User: The target is S-adenosylmethionine decarboxylase from a Gemmatimonadales bacterium: MDPAFNFHLHELTAISGARLADASGLSSVVVAAAGAVGMPPLGPPIVRGGPRGVVVVLLCRDGHIILHTLPDEGVCFVAVVARAPVDVDRGVQVISRGLARDGGRRGP

The starting binder is a nanobody: QWQLVESGGGLVQAGGSLRLSCTASGFALSKYFAGWYRQTAGNEREWVAFILGGDTTNYADSVKGRFTISRDNAKNTVYLQMNSLKPEDTAVYYCATMKPTSSEISSWGQGTPVTVSS

The predicted pose of the binder on its target:
């Protein structure tokens, strides 16, 4: 019997504290991950900031993506959850690569 | 006195184009996420498009490929270019902003009506 959901829960480490405190940059990385897995969002990211970290949630028609950061620890929890057969590993890869960069992108 | 003012709505034939504008006063749009929503009579407002810091954009499925959201920070204005309009795009269009650190809508415009005739 095939599962109804694909999901990955992952903890990324050794990430810049400045990146993990940047709610706008984190939101952009989550949106890019949703695009890469082909999950249409239902709206903008939901963000909860705070002195000890940022939570970003993106609700999508077929799933959701959550980041929860600990900037002082250099750590980010990632959850990518989607209805099968969406390939959630691609979403985790995009987030990992996005958090390794300074948030700038090459021009269009 | 924080305000968003939408403009650019009107009557257009199916297949036509409109460009909506949303100009902010009293605050800098560049510090906020911005989006467009629309509402038909008797229904809740539905999300259409958003733009984040760094100009990341996304769209509802129903408008992908036809609508483009953009921002001009020097003019403190967000735009929605609407192409290939369909009768089902008929609605009142609203601009909204959200702080990047909060999920709550910080401000709504008053709306600009768009009618697409068949």
């Amino acid at each position: 019997m095939d599962p109804a959901f694909n999901f990955h829960l992952h903890e990324l480490t050794a990430i810049s504290g400045a990146r993990l405190a940047d709610a706008s940059g984190l939101s952009s990385v989550v949106v890019a991950a949703a695009g890469a897995v082909g999950m249409p969002p239902l709206g903008p990211p939901i963000v909860r900031g705070g002195p000890r970290g940022v939570v970003v949630v993106l609700l999508c028609r077929d799933g959701h993506i959550i980041l929860h950061t600990l900037p002082d620890e250099g750590v980010c929890f990632v959850a990518v959850v989607a209805r099968a057969p969406v390939d959630v590993d691609r979403g985790v890869q995009v987030i990992s690569r996005g958090l390794a960069r300074d948030g700038g992108r090459r021009g269009p | 006195q924080w305000q968003l003012v939408e403009s650019g709505g009107g009557l257009v034939q199916a297949g036509g184009s409109l460009r909506l504008s949303c100009t902010a006063s009293g605050f800098a749009l560049s510090k906020y996420f911005a989006g467009w929503y629309r509402q038909t009579a008797g229904n809740e407002r539905e999300w259409v498009a958003f733009i984040l810091g760094g100009d990341t954009t996304n769209y509802a499925d129903s408008v992908k490929g036809r609508f483009t959201i953009s921002r001009d920070n020097a003019k403190n204005t967000v735009y929605l270019q609407m192409n290939s309009l369909k009768p089902e795009d008929t609605a009142v269009y609203y601009c909204a902003t959200m702080k990047p650190t909060s999920s709550e809508i910080s401000s709504w415009g008053q709306g600009t009506p768009v009618t697409v005739s068949s």

Where does it sit on the target?

Expert: It covers a helix bearing target Ser24, Ser27, Ser28 and Val31, the proline-rich loop from Pro40 to Pro45, and the following strand with Ile46 and Val47. The binder's CDR1 meets the helix, CDR2 spans helix and loop, framework Trp47 rests against the loop, and CDR3 reaches the strand. Numbering is sequential along each chain, not an antibody scheme. All structures and outcomes here are computed rather than measured, with each predicted complex scored at its interface.

User: What does the first trial, Met98→Arg, do?

Expert: The modelled interaction gets stronger. In CDR3, methionine lies against target Pro44, whereas arginine hydrogen-bonds to the backbone of target Pro45. Proline's carbonyl is an acceptor, so a long donor plausibly suits this spot. Binder Asn58 also gains a bond to the backbone of target Gly43. This becomes the template, the best design so far, on which further edits are made.

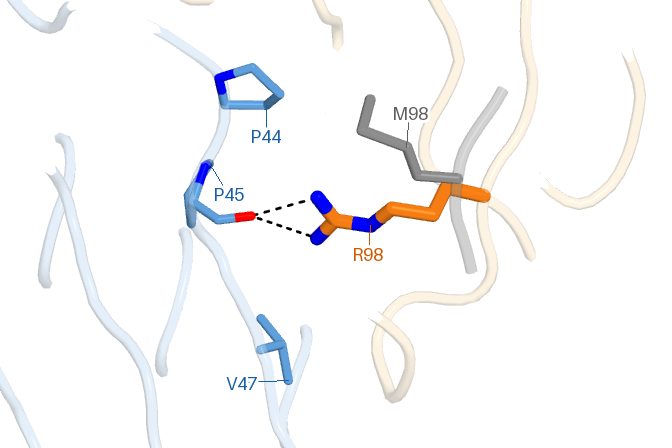
Met98→Arg beside target Pro44, Pro45 and Val47, with the old side chain gray, the new one orange and target residues blue. In every panel, a dashed line is a polar contact in that particular model; the text goes by what most predictions agree on, which may be fewer bonds.

User: What about Phe33→Thr + Phe50→Ile + Asn58→Trp?

Expert: It scores far below the template. Before the edits, CDR1's Phe33 touches target Ser24 and Ser27, while CDR2's Phe50 and Asn58 meet target Pro44 and Gly43. The variant cannot be placed reliably, so its contacts are unknown and no single edit takes the blame.

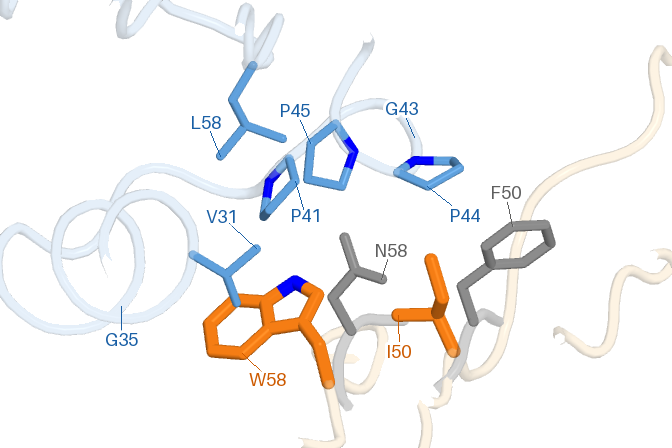
Asn58→Trp and Phe50→Ile near target Val31, Pro41, Gly43 and Pro44.

User: And Ala28→Thr + Asn58→Leu + Ser103→Thr?

Expert: The calculation favors this set, and all three edits enter the template. Binder Leu58 trades the bond to target Gly43 for nonpolar contact with Val31 and Pro41. In CDR3, Ser103 bonds to the backbone of target Val47 through both backbone and side chain, while Thr103 only grazes Ile46 and Val47. Binder position 28, in CDR1, makes no lasting contact either way. Leucine's packing could explain the gain, but the trial doesn't isolate it.

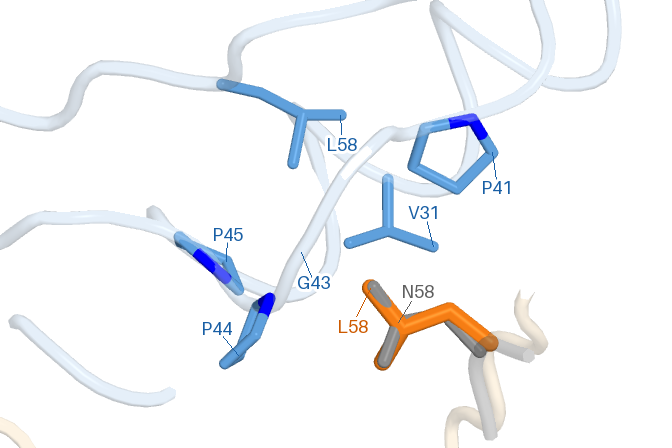
Asn58→Leu near target Val31, Pro41 and Gly43.

User: How does Arg98→Trp fare?

Expert: It is strongly disfavored by the calculation. Arginine reaches the backbone of target Pro45, but with tryptophan no dependable arrangement emerges. The rigid, bulky ring may not fit where a flexible chain does.

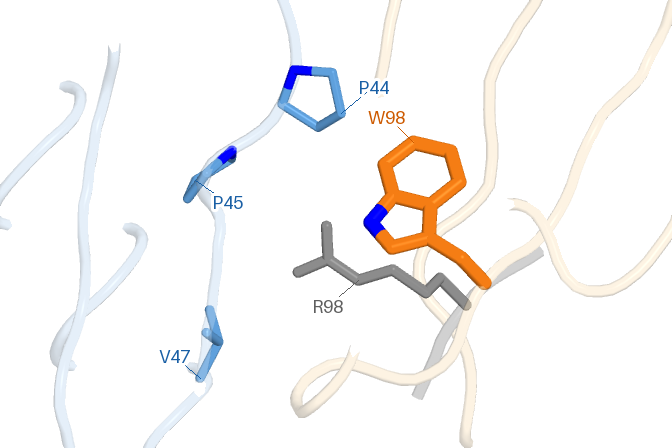
Arg98→Trp beside target Pro44, Pro45 and Val47.

User: What happens with Leu52→Ile?

Expert: The modelled interaction gets weaker. This CDR2 residue keeps its contacts with target Ser27 and Pro45 and adds Val31, so the contacts don't explain the drop. Leucine stays.

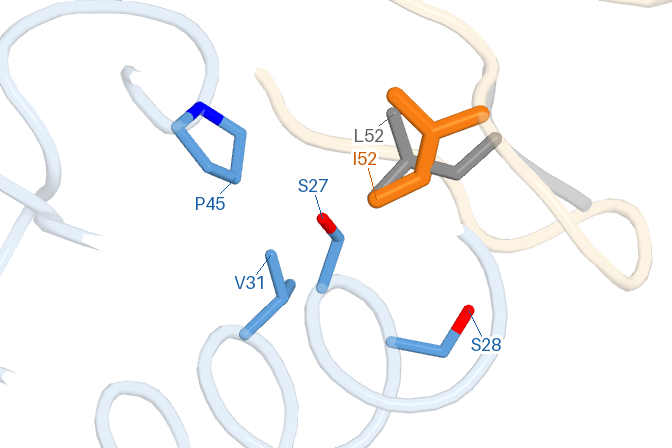
Leu52→Ile among target Ser27, Ser28, Val31 and Pro45.

User: And Phe33→Leu + Arg98→Tyr + Thr101→Leu?

Expert: That scores far below the template. The original residues contact the target's helix serines, Pro45 backbone and Gly49 backbone, respectively. The variant has no trustworthy placement, and this trial cannot separate the edits.

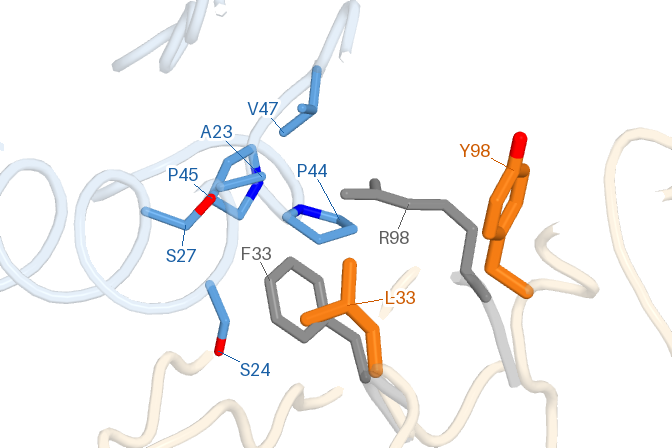
Arg98→Tyr and Phe33→Leu, laid onto the earlier design's pose, near target Ser24, Ser27 and Pro45.

User: What does Phe33→Gln do?

Expert: It scores about level with the template, which keeps phenylalanine. Glutamine gives up the ring's contacts with target Ser24 and Ser27, while binder Thr103 gains a hydrogen bond to the backbone of target Val47. Either the ring contributes little or these changes offset each other.

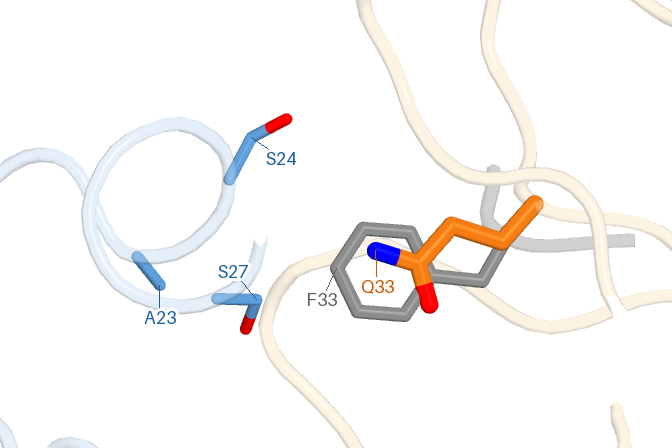
Phe33→Gln beside target Ala23, Ser24 and Ser27.

User: What about Leu58→Phe on the binder?

Expert: The calculation disfavors it. The ring retains target Val31 and Pro41 and extends to Pro44 and Pro45, and binder Asp61 gains packing against target Arg61. However, binder Leu52 loses touch with target Pro45, so the ring may gain its contacts at a neighbor's expense.

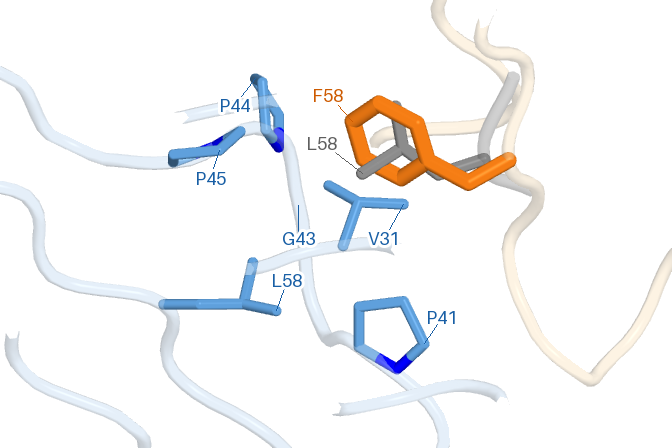
Leu58→Phe near target Val31, Pro41, Pro44 and Pro45.

User: How does Ser102→Arg compare?

Expert: It scores above the template and is carried forward. Both side chains at this CDR3 position merely brush target Val47, but neighboring binder Thr103 gains a hydrogen bond to that residue's backbone. The benefit may be indirect, through the loop's shape, although the same bond appears with Phe33→Gln without a net gain.

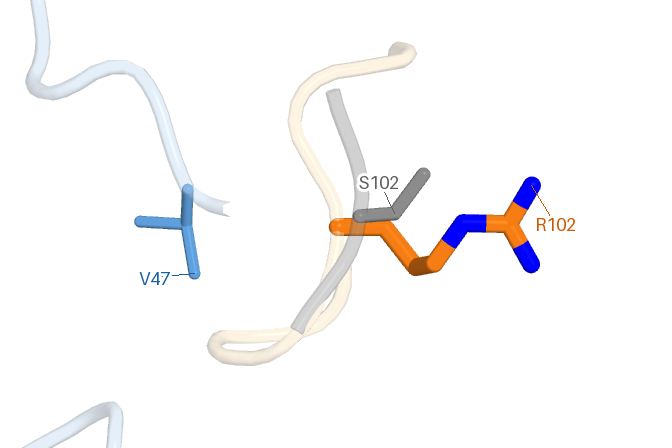
Ser102→Arg beside target Val47.

User: And Phe33→Gln + Leu58→Met + Thr103→Ile?

Expert: The combination is heavily disfavored by the calculation. In the template, these positions touch the target's helix, loop and strand, but the variant finds no reliable orientation. Isoleucine lacks the hydroxyl that threonine offers target Val47, which is one possible cause.

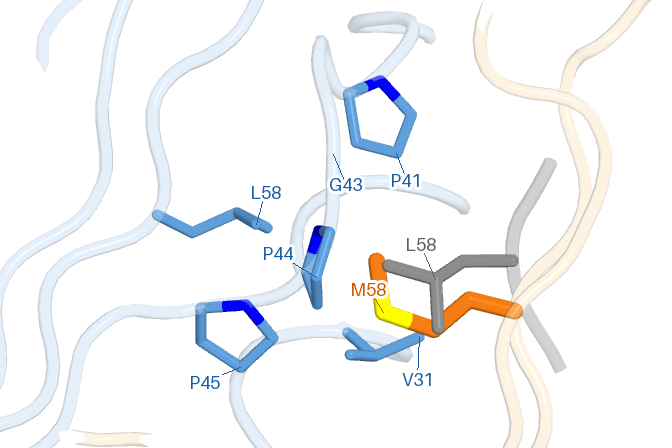
Leu58→Met near target Val31, Pro41 and Pro44.

User: What does Arg98→Tyr do alone?

Expert: The modelled interaction gets much weaker. Tyrosine still hydrogen-bonds to the backbone of target Pro45, but binder Thr103 loses its bond to target Val47. Supplying a donor at 98 is apparently not enough, and the ring may shift the rest of CDR3.

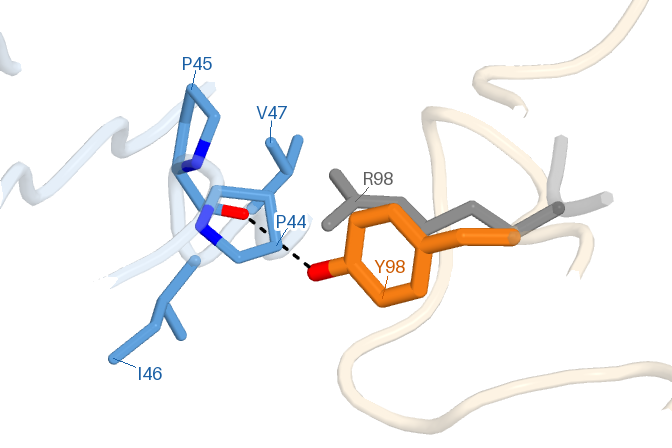
Arg98→Tyr beside target Pro44, Pro45, Ile46 and Val47.

User: And Thr103→Ile alone?

Expert: It scores far below the template. Isoleucine still rests against target Ile46 but loses the hydrogen bond to the Val47 backbone. That suggests the strand needs a polar partner here, though added bulk could also matter.

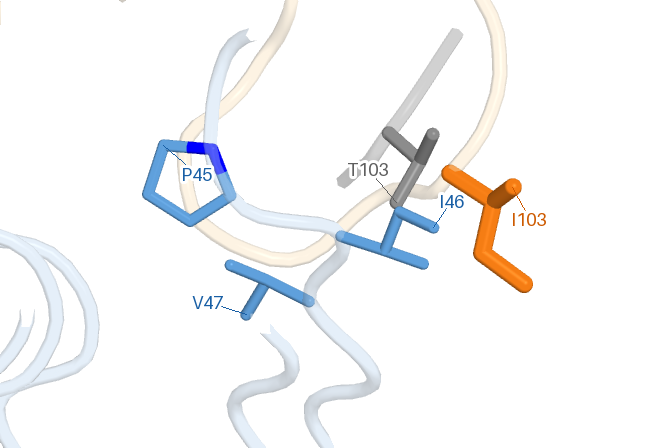
Thr103→Ile beside target Pro45, Ile46 and Val47.

User: What does Leu58→Phe do on the current template?

Expert: The modelled interaction is essentially unchanged, and leucine stays. The ring again adds target Pro44 and Pro45 to Val31 and Pro41, this time with no contact lost elsewhere. The two templates differ only at binder position 102, so an edit's effect may depend on another loop.

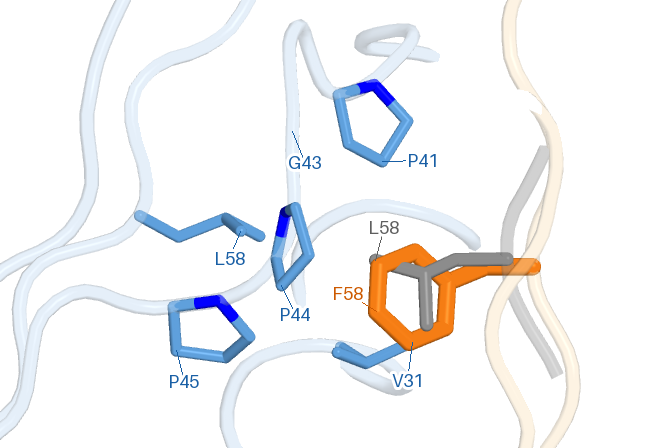
Leu58→Phe near target Val31, Pro41, Pro44 and Pro45.

User: What about Thr103→Val?

Expert: The calculation strongly disfavors it. Contact with target Ile46 survives, and the bond to Val47 disappears. Valine has nearly threonine's shape, with a methyl replacing the hydroxyl, so the missing donor explains both this result and isoleucine's more plausibly than bulk does.

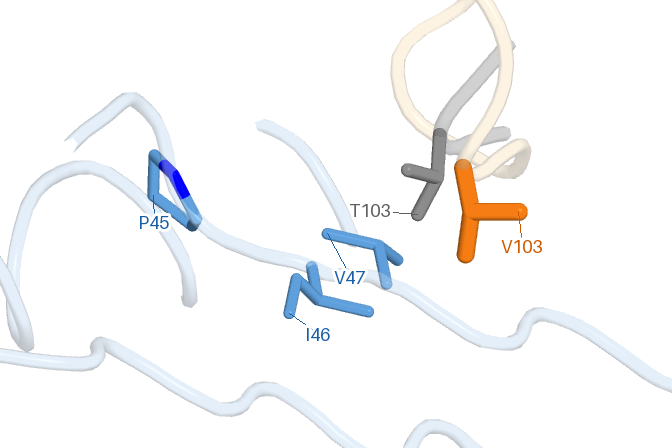
Thr103→Val beside target Pro45, Ile46 and Val47.

User: How does Leu58→Ile fare?

Expert: It scores about the same and is not adopted. Both isomers touch target Val31 and Pro41, a nonpolar patch that seems to accept either branching pattern.

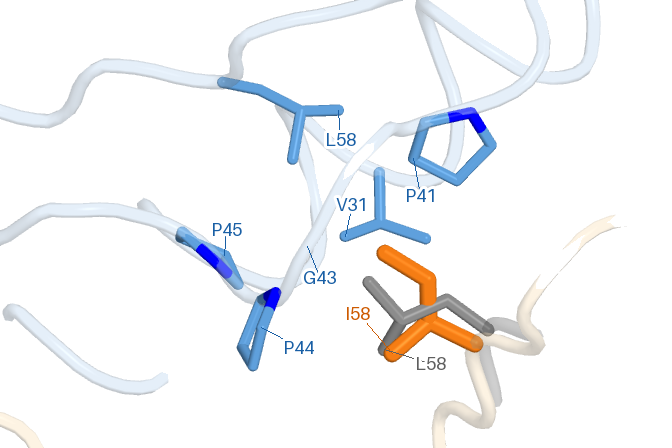
Leu58→Ile near target Val31 and Pro41.

User: And Thr56→Leu?

Expert: The modelled interaction gets weaker. In CDR2, threonine lies against target Ser28 and Val31 and hydrogen-bonds to Ser28. Leucine preserves only the packing, which suggests the hydroxyl is useful against this polar spot on the helix.

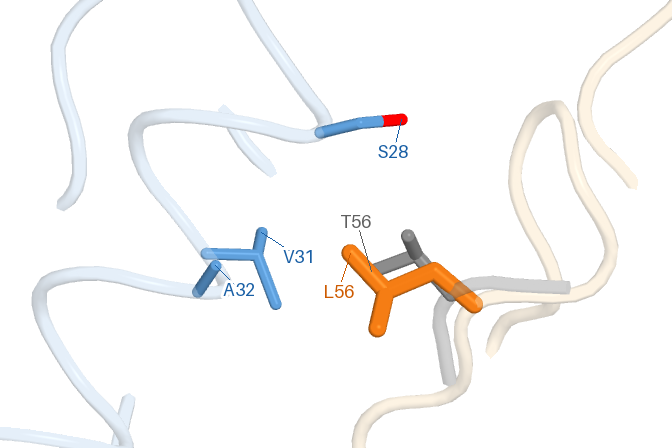
Thr56→Leu beside target Ser28, Val31 and Ala32.

User: What happens with Arg102→Asn?

Expert: The calculation shows no real preference, so arginine remains. Asparagine likewise only skims target Val47. The earlier gain over serine therefore seems not to require a positive charge.

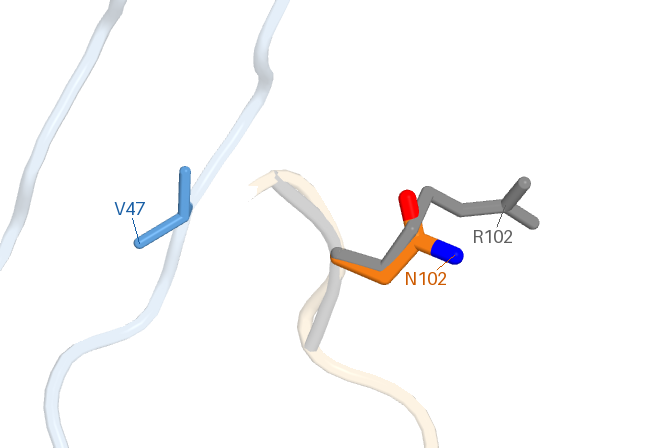
Arg102→Asn beside target Val47.

User: What about Pro100→Leu?

Expert: It scores far below the template. Either residue at this CDR3 position touches target Ser24, but with leucine, binder Thr103 loses its bond to target Val47. Proline restricts the backbone and may hold the loop in a shape that permits that bond.

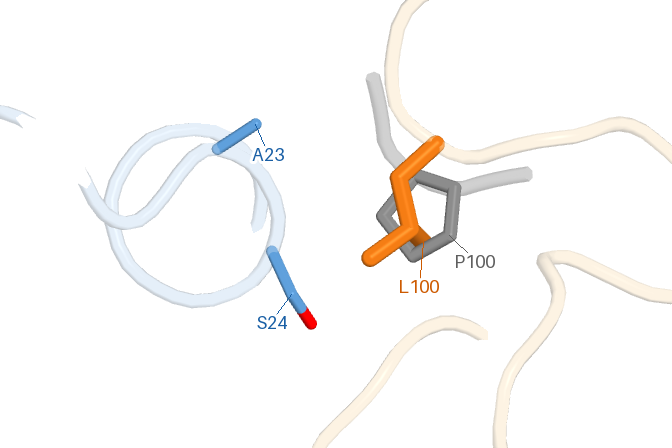
Pro100→Leu beside target Ala23 and Ser24.

User: And Pro100→Ile?

Expert: The modelled interaction gets weaker. Isoleucine reaches target Ala23 as well as Ser24, and binder Thr101 gains packing against target Gly49. Yet binder Phe33 leaves target Ser24, and the bond from Thr103 to target Val47 is lost again. The added packing may soften the loss compared with leucine, but proline stays.

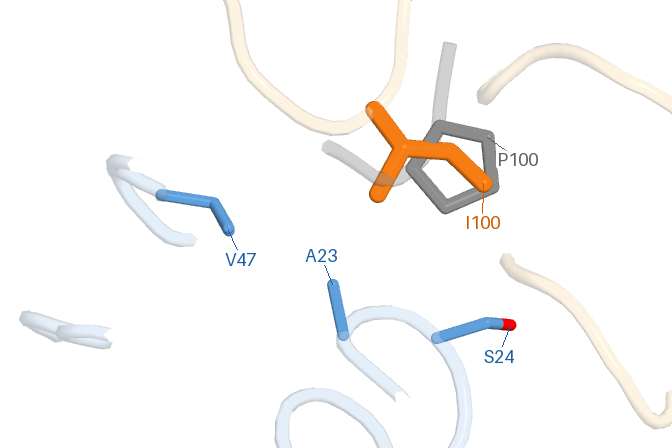
Pro100→Ile near target Ala23, Ser24 and Val47.

User: Which design is best overall?

Expert: The one carrying Ala28→Thr + Asn58→Leu + Met98→Arg + Ser102→Arg + Ser103→Thr. It scores far above the start, and its interface is predicted with moderate confidence.

Its sequence is: QWQLVESGGGLVQAGGSLRLSCTASGFTLSKYFAGWYRQTAGNEREWVAFILGGDTTLYADSVKGRFTISRDNAKNTVYLQMNSLKPEDTAVYYCATRKPTRTEISSWGQGTPVTVSS

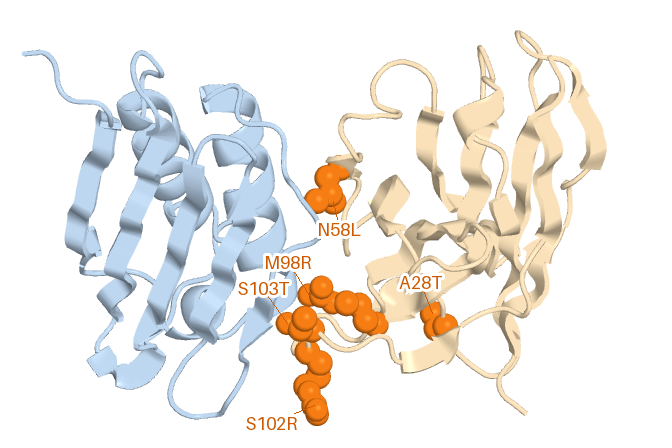
The final complex, with the target pale blue, the binder pale orange and side chains that differ from the start as orange spheres.

User: What does this target want from a binder?

Expert: The predictions favor a CDR3 that hydrogen-bonds to the target's exposed backbone. That means a long, flexible donor, Arg98, for target Pro45, and a small hydroxyl-bearing side chain, Thr103, for target Val47. Binder Thr101 pairs its backbone with target Gly49, Pro100 probably shapes the loop, and arginine or asparagine serves at 102.

In CDR2, they favor Thr56's hydroxyl facing target Ser28, leucine at 52 against target Ser27, and leucine or isoleucine at 58 over target Val31 and Pro41. Binder Trp47 covers the proline-rich loop and Asp61 forms a salt bridge with target Arg61, though no trial tests either. Binder position 33 tolerates glutamine as a lone edit.

The calculation disfavors aromatic rings at binder position 98, nonpolar replacements for Thr103 or Thr56, isoleucine at 52, and branched aliphatic residues in place of Pro100. Across these trials, preserving the hydrogen bonds of Thr56, Arg98 and Thr103 appears to matter more than adding nonpolar contact.